A binder at this site on 3-deoxy-D-manno-octulosonate 8-phosphate phosphatase from Cystobacterineae faces a mixed surface: it must cover hydrophobic side chains while finding partners for the polar and charged groups among them. All structures and binding outcomes here are computed predictions, not experimental findings.

Target: MNQDLESLKARVARLSVMIFDIDGTLTDGRIFWVPNSGWTQMYSVRDGMGIKRLQEVGIEVAAISGGDSLSAQMRMQSLGLRHVHFGSQDKVAHFEKLLGILNVSAENCGYMGDEVVDLPLLNAVGFSATVPEAPDEVRAQVHYVAQRAAGFGAAREVCEFILKHRTRSAPAT

Starting antibody Fv: VH: QVQLQESGPGLVKPSQTLSLTCSFSGFSLSTSAVGMGWIRQPSGKGLEWLAHIQLNNQKYYNPSLKSRLTISKDTSKNQVSLKITSVTAADTAVYFCAHLELFNIPLEYWGQGTLVTVSS VL: DIQMTQSTSSLSASVGDRVTITCRASQSVRNYLNWYQQKPGKAVKLLIYYAKILQSGVPSRFSGSGSGTDYTLTISSLQQEDFATYFCQQNLSYPYTFGQGTKLEIK

Backbone model:
């Protein structure tokens, strides 16, 4: 069951880290072949801007992905992410390593993912989000379901929600 | 196994352009998303980061030297190059290339360095 | 530019000693701080990245600690091969500046 607005505000106010799945969250899940580059995906520049704005206010942005394509690696690098795990078969294990690296607790982290395999991590974080295309099972268990589609601004929408409510003492200027 | 080797002219006259090449093996800039950087050390002094280049051709330069620096790559030859224009005695140093880890961006593996002397 | 200061330029110690080398940044680097070891005639070696993460192949006697502006490299029991010059470097923001180095010498 999704949270009411005051509960959501409280959750995002504790965030210092926001973690994204890649395929089906930052992308629309479609792939295409590029000669000499292999299978690749399309990303939204709007989502990229949301991620950059989180970084500008000091929120660490990370990615944990089951995939490992060169396209995804290059996209995460272009966004300036400093903590990215590819080829993950156990996202909770990678998340726990990241907690130790960043010296934060799970309640200070958010995660946005789109599939049943994401549920263990979605349930472990202090703020969970998904896309409207996610299975009913996933949408029913997260705190926030984006209205915009995956790969078409869903991640940007979540980033803007975090930016709006992350702290009541944030710079007003 | 990652291996890096700098090569350079050894001696360069003032006002000329210094050209350095880093040859590497154990990875490919065309198929992995790693970066390559250049660092120098004047005799008896500390380390100075100069530039790095990433697979997506993003280039980063030390602002104090930016107008004189050009970094480039040749992925078919597994080489990264650095040019420094209008050299002076202050550019005399050991020059190192280094492999950058993709996201944490430490200088993970370094070459042995090559001495460049700027002298008449 | 973020300035990195290693207040001790040279340090003498004996094999078996616990050695601490400090590094201070002019502003918070949020643990984006690396430690390197330099020996004459050898390639520079990454020891520690992100303030405390040990690079693969580096002995466990090396550790990193600190936060914000103040960071420490510790060698728990000094070995003969550890006599070298040690540099800190911030890689939070560009340009990625180094400390001036601390030379660790045999007593």

Antibody residues are labelled heavy or light, and all others are the target's. Numbering is sequential along each chain. Each round mutates the best design so far and is compared with it; only improvements carry forward.

## Round 1

Heavy Gln54 rests against Gln77, and heavy Leu55 against Leu70 and Met74. Heavy Phe103 nestles among Gln73, Met76, Gln77, Arg82, Val84 and Phe86; its backbone, like light Asn91's, hydrogen-bonds to Arg82. Is binding better or worse with heavy Gln54Ser, Leu55Tyr and Phe103Trp plus light Asn91Glu?

Result: Far worse; predicted binding drops, and no reliable pose emerges. The larger rings may crowd the interface, but no mutation can be blamed individually.

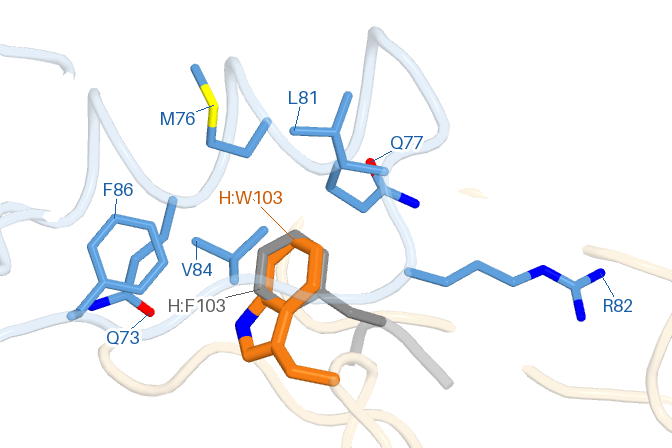
Heavy Phe103Trp near Met76, Val84 and Phe86, with the old side chain gray, the new orange and the target blue. Each close-up shows one of several predicted models, with close polar atoms joined by dashes; some don't hold up in repeat predictions, and the text doesn't count them.

## Round 2

Heavy Ser32 grazes Leu70, heavy Ala33's backbone hydrogen-bonds to Gln77, and heavy Leu55 and Phe103 cover hydrophobic patches. Which way does affinity move with heavy Ser32Pro, Ala33Tyr, Leu55His and Phe103Met?

Result: Sharply downward in the prediction, with no dependable placement. Altered loop shape or poorer packing could be responsible.

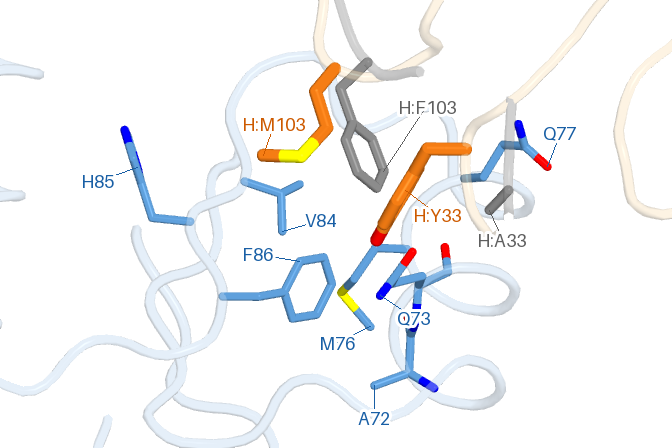
Heavy Phe103Met and Ala33Tyr near Gln73, Gln77 and Phe86.

## Round 3

Heavy Phe103 lies against Met76, Val84 and Phe86. Does binding get worse or better with heavy Phe103Tyr alone?

Result: Worse, the model predicts, and the pose is uncertain. The added hydroxyl may be costly to bury unless the loop positions it beside a partner.

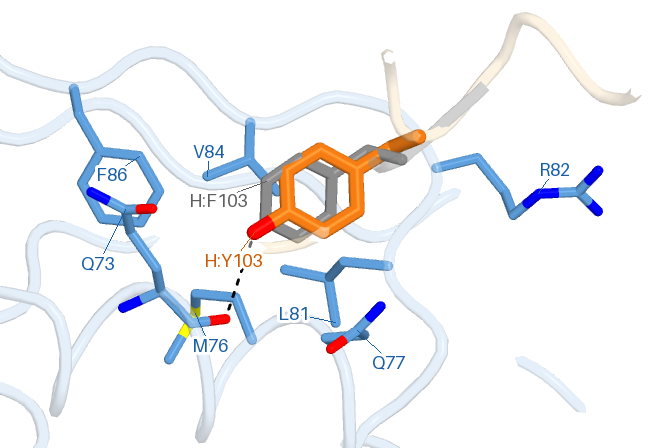
Heavy Phe103Tyr near Gln73, Met76 and Phe86.

## Round 4

Is there any binding benefit from heavy Phe103Val, which replaces that same ring with a short, branched side chain?

Result: None; it is a large predicted liability, leaving no settled pose. Valine probably cannot span the surface the ring covers.

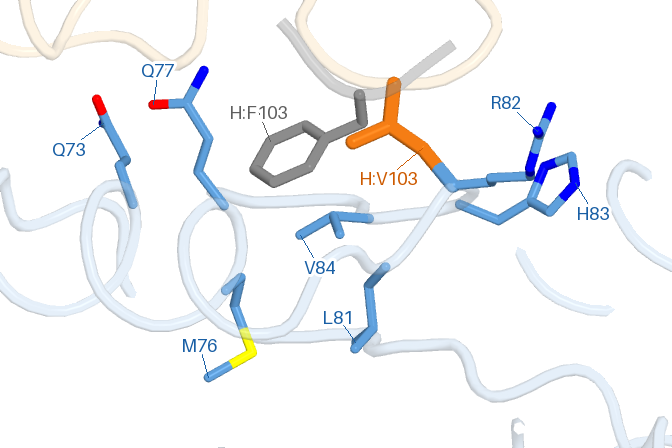
Heavy Phe103Val near Met76, Arg82 and Val84.

## Round 5

Light Tyr32 hydrogen-bonds to Glu60 and His83 and leans on Arg82, which light Leu92 brushes. Light Tyr50 covers His83, Ile101 and Leu102, and light Ile53 meets Ile101. Is binding better or worse with light Tyr32Ser, Tyr50Phe, Ile53Val and Leu92Tyr?

Result: Far worse, as computed, with no trustworthy pose. One possible cause is that serine cannot reach the partners of light Tyr32.

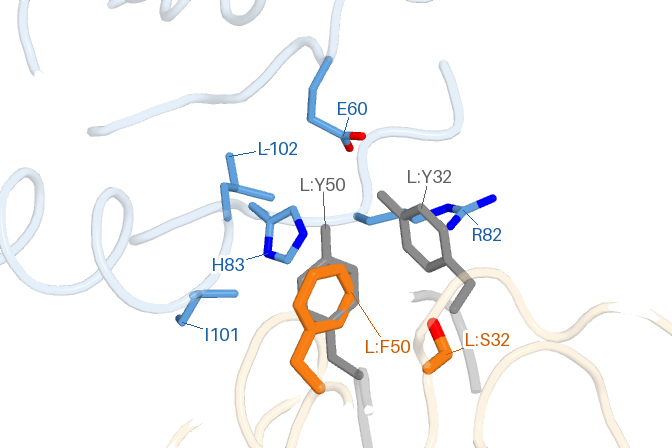
Light Tyr50Phe and Tyr32Ser near Glu60, His83 and Ile101.

## Round 6

Heavy Ser32 skims Leu70 and light Tyr50 covers Ile101. Light Lys52 hydrogen-bonds to Gly100's backbone, and light Asn91 to Arg82. Where does affinity go with heavy Ser32Asn plus light Tyr50Asp, Lys52Ser and Asn91Ile?

Result: Steeply downward in the model, with the pose unresolved. Trading a ring for a charge beside hydrophobic residues may contribute.

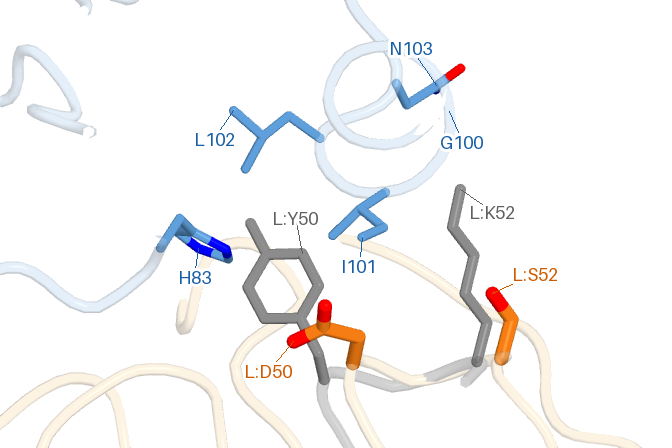
Light Tyr50Asp and Lys52Ser near His83, Gly100 and Ile101.

## Round 7

Heavy Asn56 grazes Met74 and Ser78, and heavy Leu102 grazes Gln73 and Gln77. Heavy Phe103 fills its patch and, like heavy Asn104, bonds to Arg82 through its backbone. Does binding get worse or better with heavy Asn56Asp, Leu102Pro, Phe103Tyr and Asn104Gln?

Result: Better, by prediction, and all four carry forward. Heavy Tyr103 adds a hydrogen bond to Gln73's backbone, while heavy Gln104 adds bonds to His83 and Arg82's backbone. Since tyrosine alone fares worse, its companions seem to matter; proline may reshape the loop, and glutamine reaches farther than asparagine.

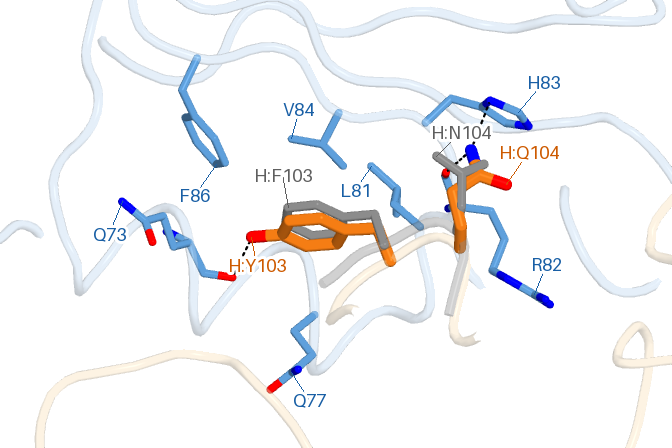
Heavy Phe103Tyr and Asn104Gln near Gln73, Arg82 and His83.

## Round 8

Heavy Ile105 presses on Arg82 and light Ile53 on Ile101. Light Asn91 now bonds to Arg82 through both backbone and side chain. Is there any benefit from heavy Ile105Leu with light Ile53Val and Asn91Thr?

Result: Yes, a predicted benefit, and all three stay. The packing persists, though light Thr91 keeps only the backbone bond. Heavy Ala33 gains a backbone hydrogen bond to Gln73 and light Lys52 meets Ile101, suggesting a subtly improved overall fit.

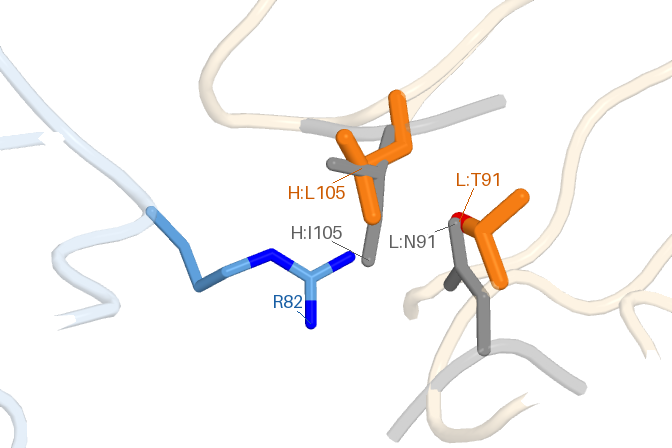
Light Asn91Thr and heavy Ile105Leu beside Arg82.

## Round 9

Heavy Thr31 brushes Leu70, heavy Gln54 now hydrogen-bonds to Gln77, and light Tyr50 covers His83, Ile101 and Leu102. Is binding better or worse with heavy Thr31Ile and Gln54Ser plus light Tyr50Met?

Result: Much worse; modelled binding drops and the placement is unreliable. Losing the amide's reach, the flat ring or both could explain it.

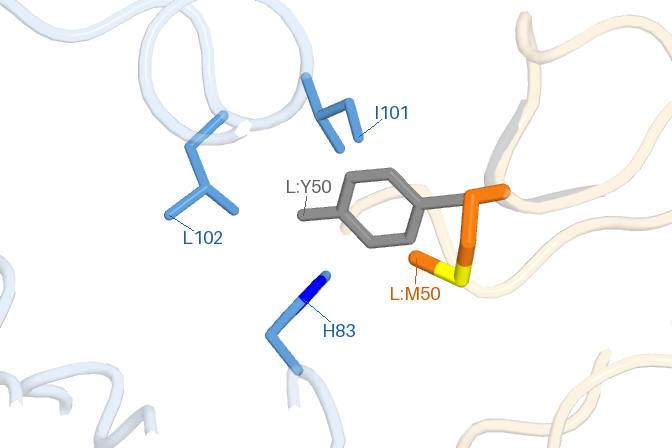
Light Tyr50Met near His83, Ile101 and Leu102.

## Round 10

Light Tyr96 makes no lasting target contact. Which way does affinity move with light Tyr96Phe?

Result: Predicted affinity stays about level, so tyrosine remains. Phenylalanine also lacks a steady contact, and the hydroxyl appears to matter little.

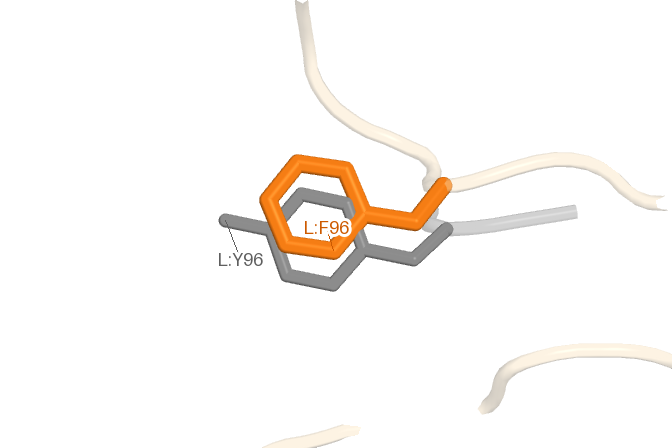
Light Tyr96Phe, with no target residue close enough to draw.

## Round 11

Heavy Ala33 sits against Gln73, and its backbone hydrogen-bonds to Gln73 and Gln77. Does binding get worse or better with heavy Ala33Gly?

Result: Worse, according to the model. Glycine merely grazes Gln77. Despite some new packing elsewhere, heavy Gln54 loses its packing against Gln77, and heavy Tyr103 loses its Gln73 bond and Phe86 contact. Glycine's flexibility may loosen this whole region.

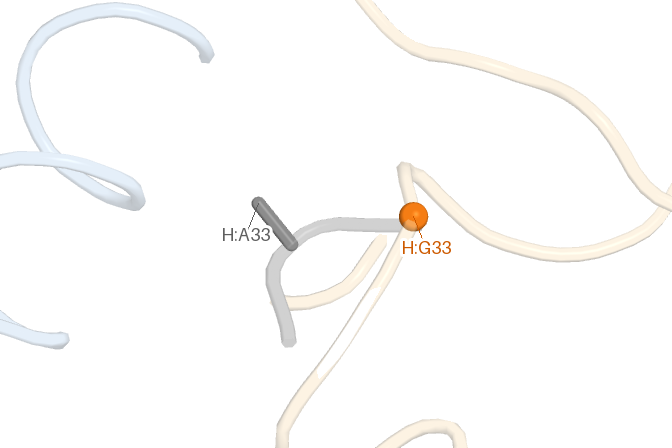
Heavy Ala33Gly, with no target residue close enough to draw.

## Round 12

Heavy Thr31 skims Leu70 and heavy Asp56 now rests on Met74. Light Arg30 forms a salt bridge with Glu60, and light Tyr32 bonds to Glu60 and His83. Is there any benefit from heavy Thr31Ser and Asp56Glu with light Arg30Tyr and Tyr32Asp?

Result: None; the computed penalty is large and the pose doubtful. Removing a positive charge and adding a negative one near Glu60 may turn attraction into repulsion.

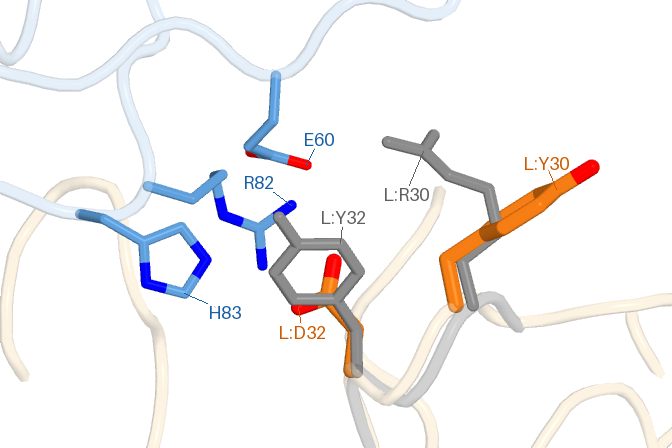
Light Tyr32Asp and Arg30Tyr near Glu60, Arg82 and His83.

## Round 13

Heavy Gly35 has no consistent target contact. Is binding better or worse with heavy Gly35Ile?

Result: Better; predicted binding improves, and the mutation is kept. Isoleucine reaches Gln77, probably filling empty space, although heavy Ala33 loses its bond to Gln73.

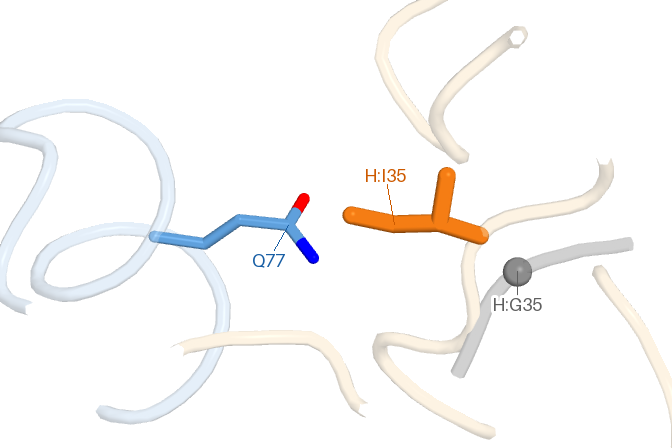
Heavy Gly35Ile beside Gln77.

## Round 14

Heavy Pro106 makes no lasting target contact. Where does affinity go with heavy Pro106Tyr?

Result: Upward in the prediction, so it carries forward. Tyrosine makes no steady target contact that would explain this. Heavy Ala33 regains its bond to Gln73, suggesting an indirect effect.

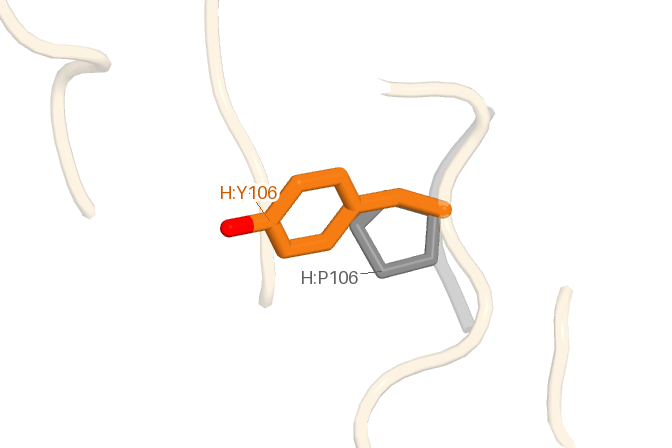
Heavy Pro106Tyr, with no target residue close enough to draw.

## Round 15

Heavy Gln54 bonds to Gln77, heavy Asp56 touches Met74, and light Arg30 pairs with Glu60. Does binding get worse or better with heavy Gln54Arg and Asp56Ile plus light Arg30Ile?

Result: Far worse, as modelled, with no convincing pose. Isoleucine cannot keep the salt bridge, and arginine may fit poorly beside Gln77.

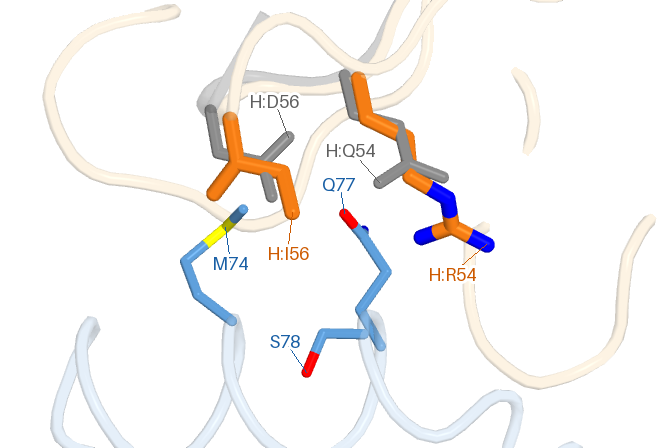
Heavy Gln54Arg and Asp56Ile near Met74, Gln77 and Ser78.

## What the target favors

The best design comes from round 14 and is predicted to bind far better than the start, with a confidently modelled interface. It carries heavy Gly35Ile, Asn56Asp, Leu102Pro, Phe103Tyr, Asn104Gln, Ile105Leu and Pro106Tyr, plus light Ile53Val and Asn91Thr.

Final design: VH: QVQLQESGPGLVKPSQTLSLTCSFSGFSLSTSAVIMGWIRQPSGKGLEWLAHIQLDNQKYYNPSLKSRLTISKDTSKNQVSLKITSVTAADTAVYFCAHLEPYQLYLEYWGQGTLVTVSS VL: DIQMTQSTSSLSASVGDRVTITCRASQSVRNYLNWYQQKPGKAVKLLIYYAKVLQSGVPSRFSGSGSGTDYTLTISSLQQEDFATYFCQQTLSYPYTFGQGTKLEIK

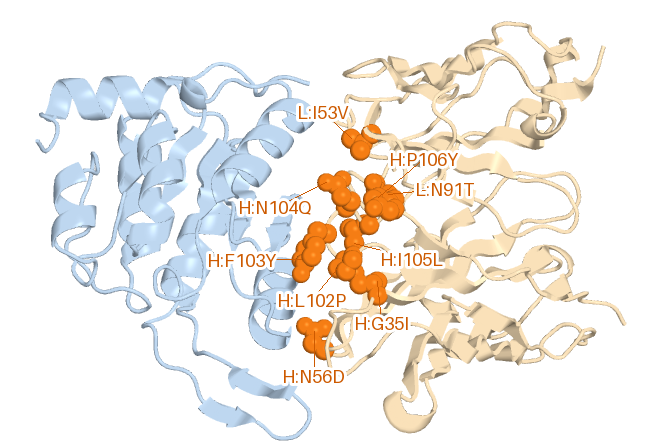
The final complex, with the target pale blue, the binder pale orange and mutated side chains as orange spheres.

The predictions favor a six-membered aromatic ring at heavy 103 against Met76, Val84 and Phe86, with tyrosine favored only alongside its round 7 companions. Around Gln77, they favor alanine at heavy 33, hydrophobic bulk at heavy 35 and an amide at heavy 54, while heavy Leu55 covers Leu70 and Met74. Heavy Gln104 and light Tyr32 and Thr91 supply hydrogen bonds around Arg82 and His83. Light Arg30 offers Glu60 a positive charge, and light Tyr50 and Val53 cover Ile101.

They disfavor valine at heavy 103 and glycine at heavy 33. Replacing heavy Gln54 or light Arg30, Tyr32 or Tyr50 also looks risky, though that evidence comes only from combined mutations.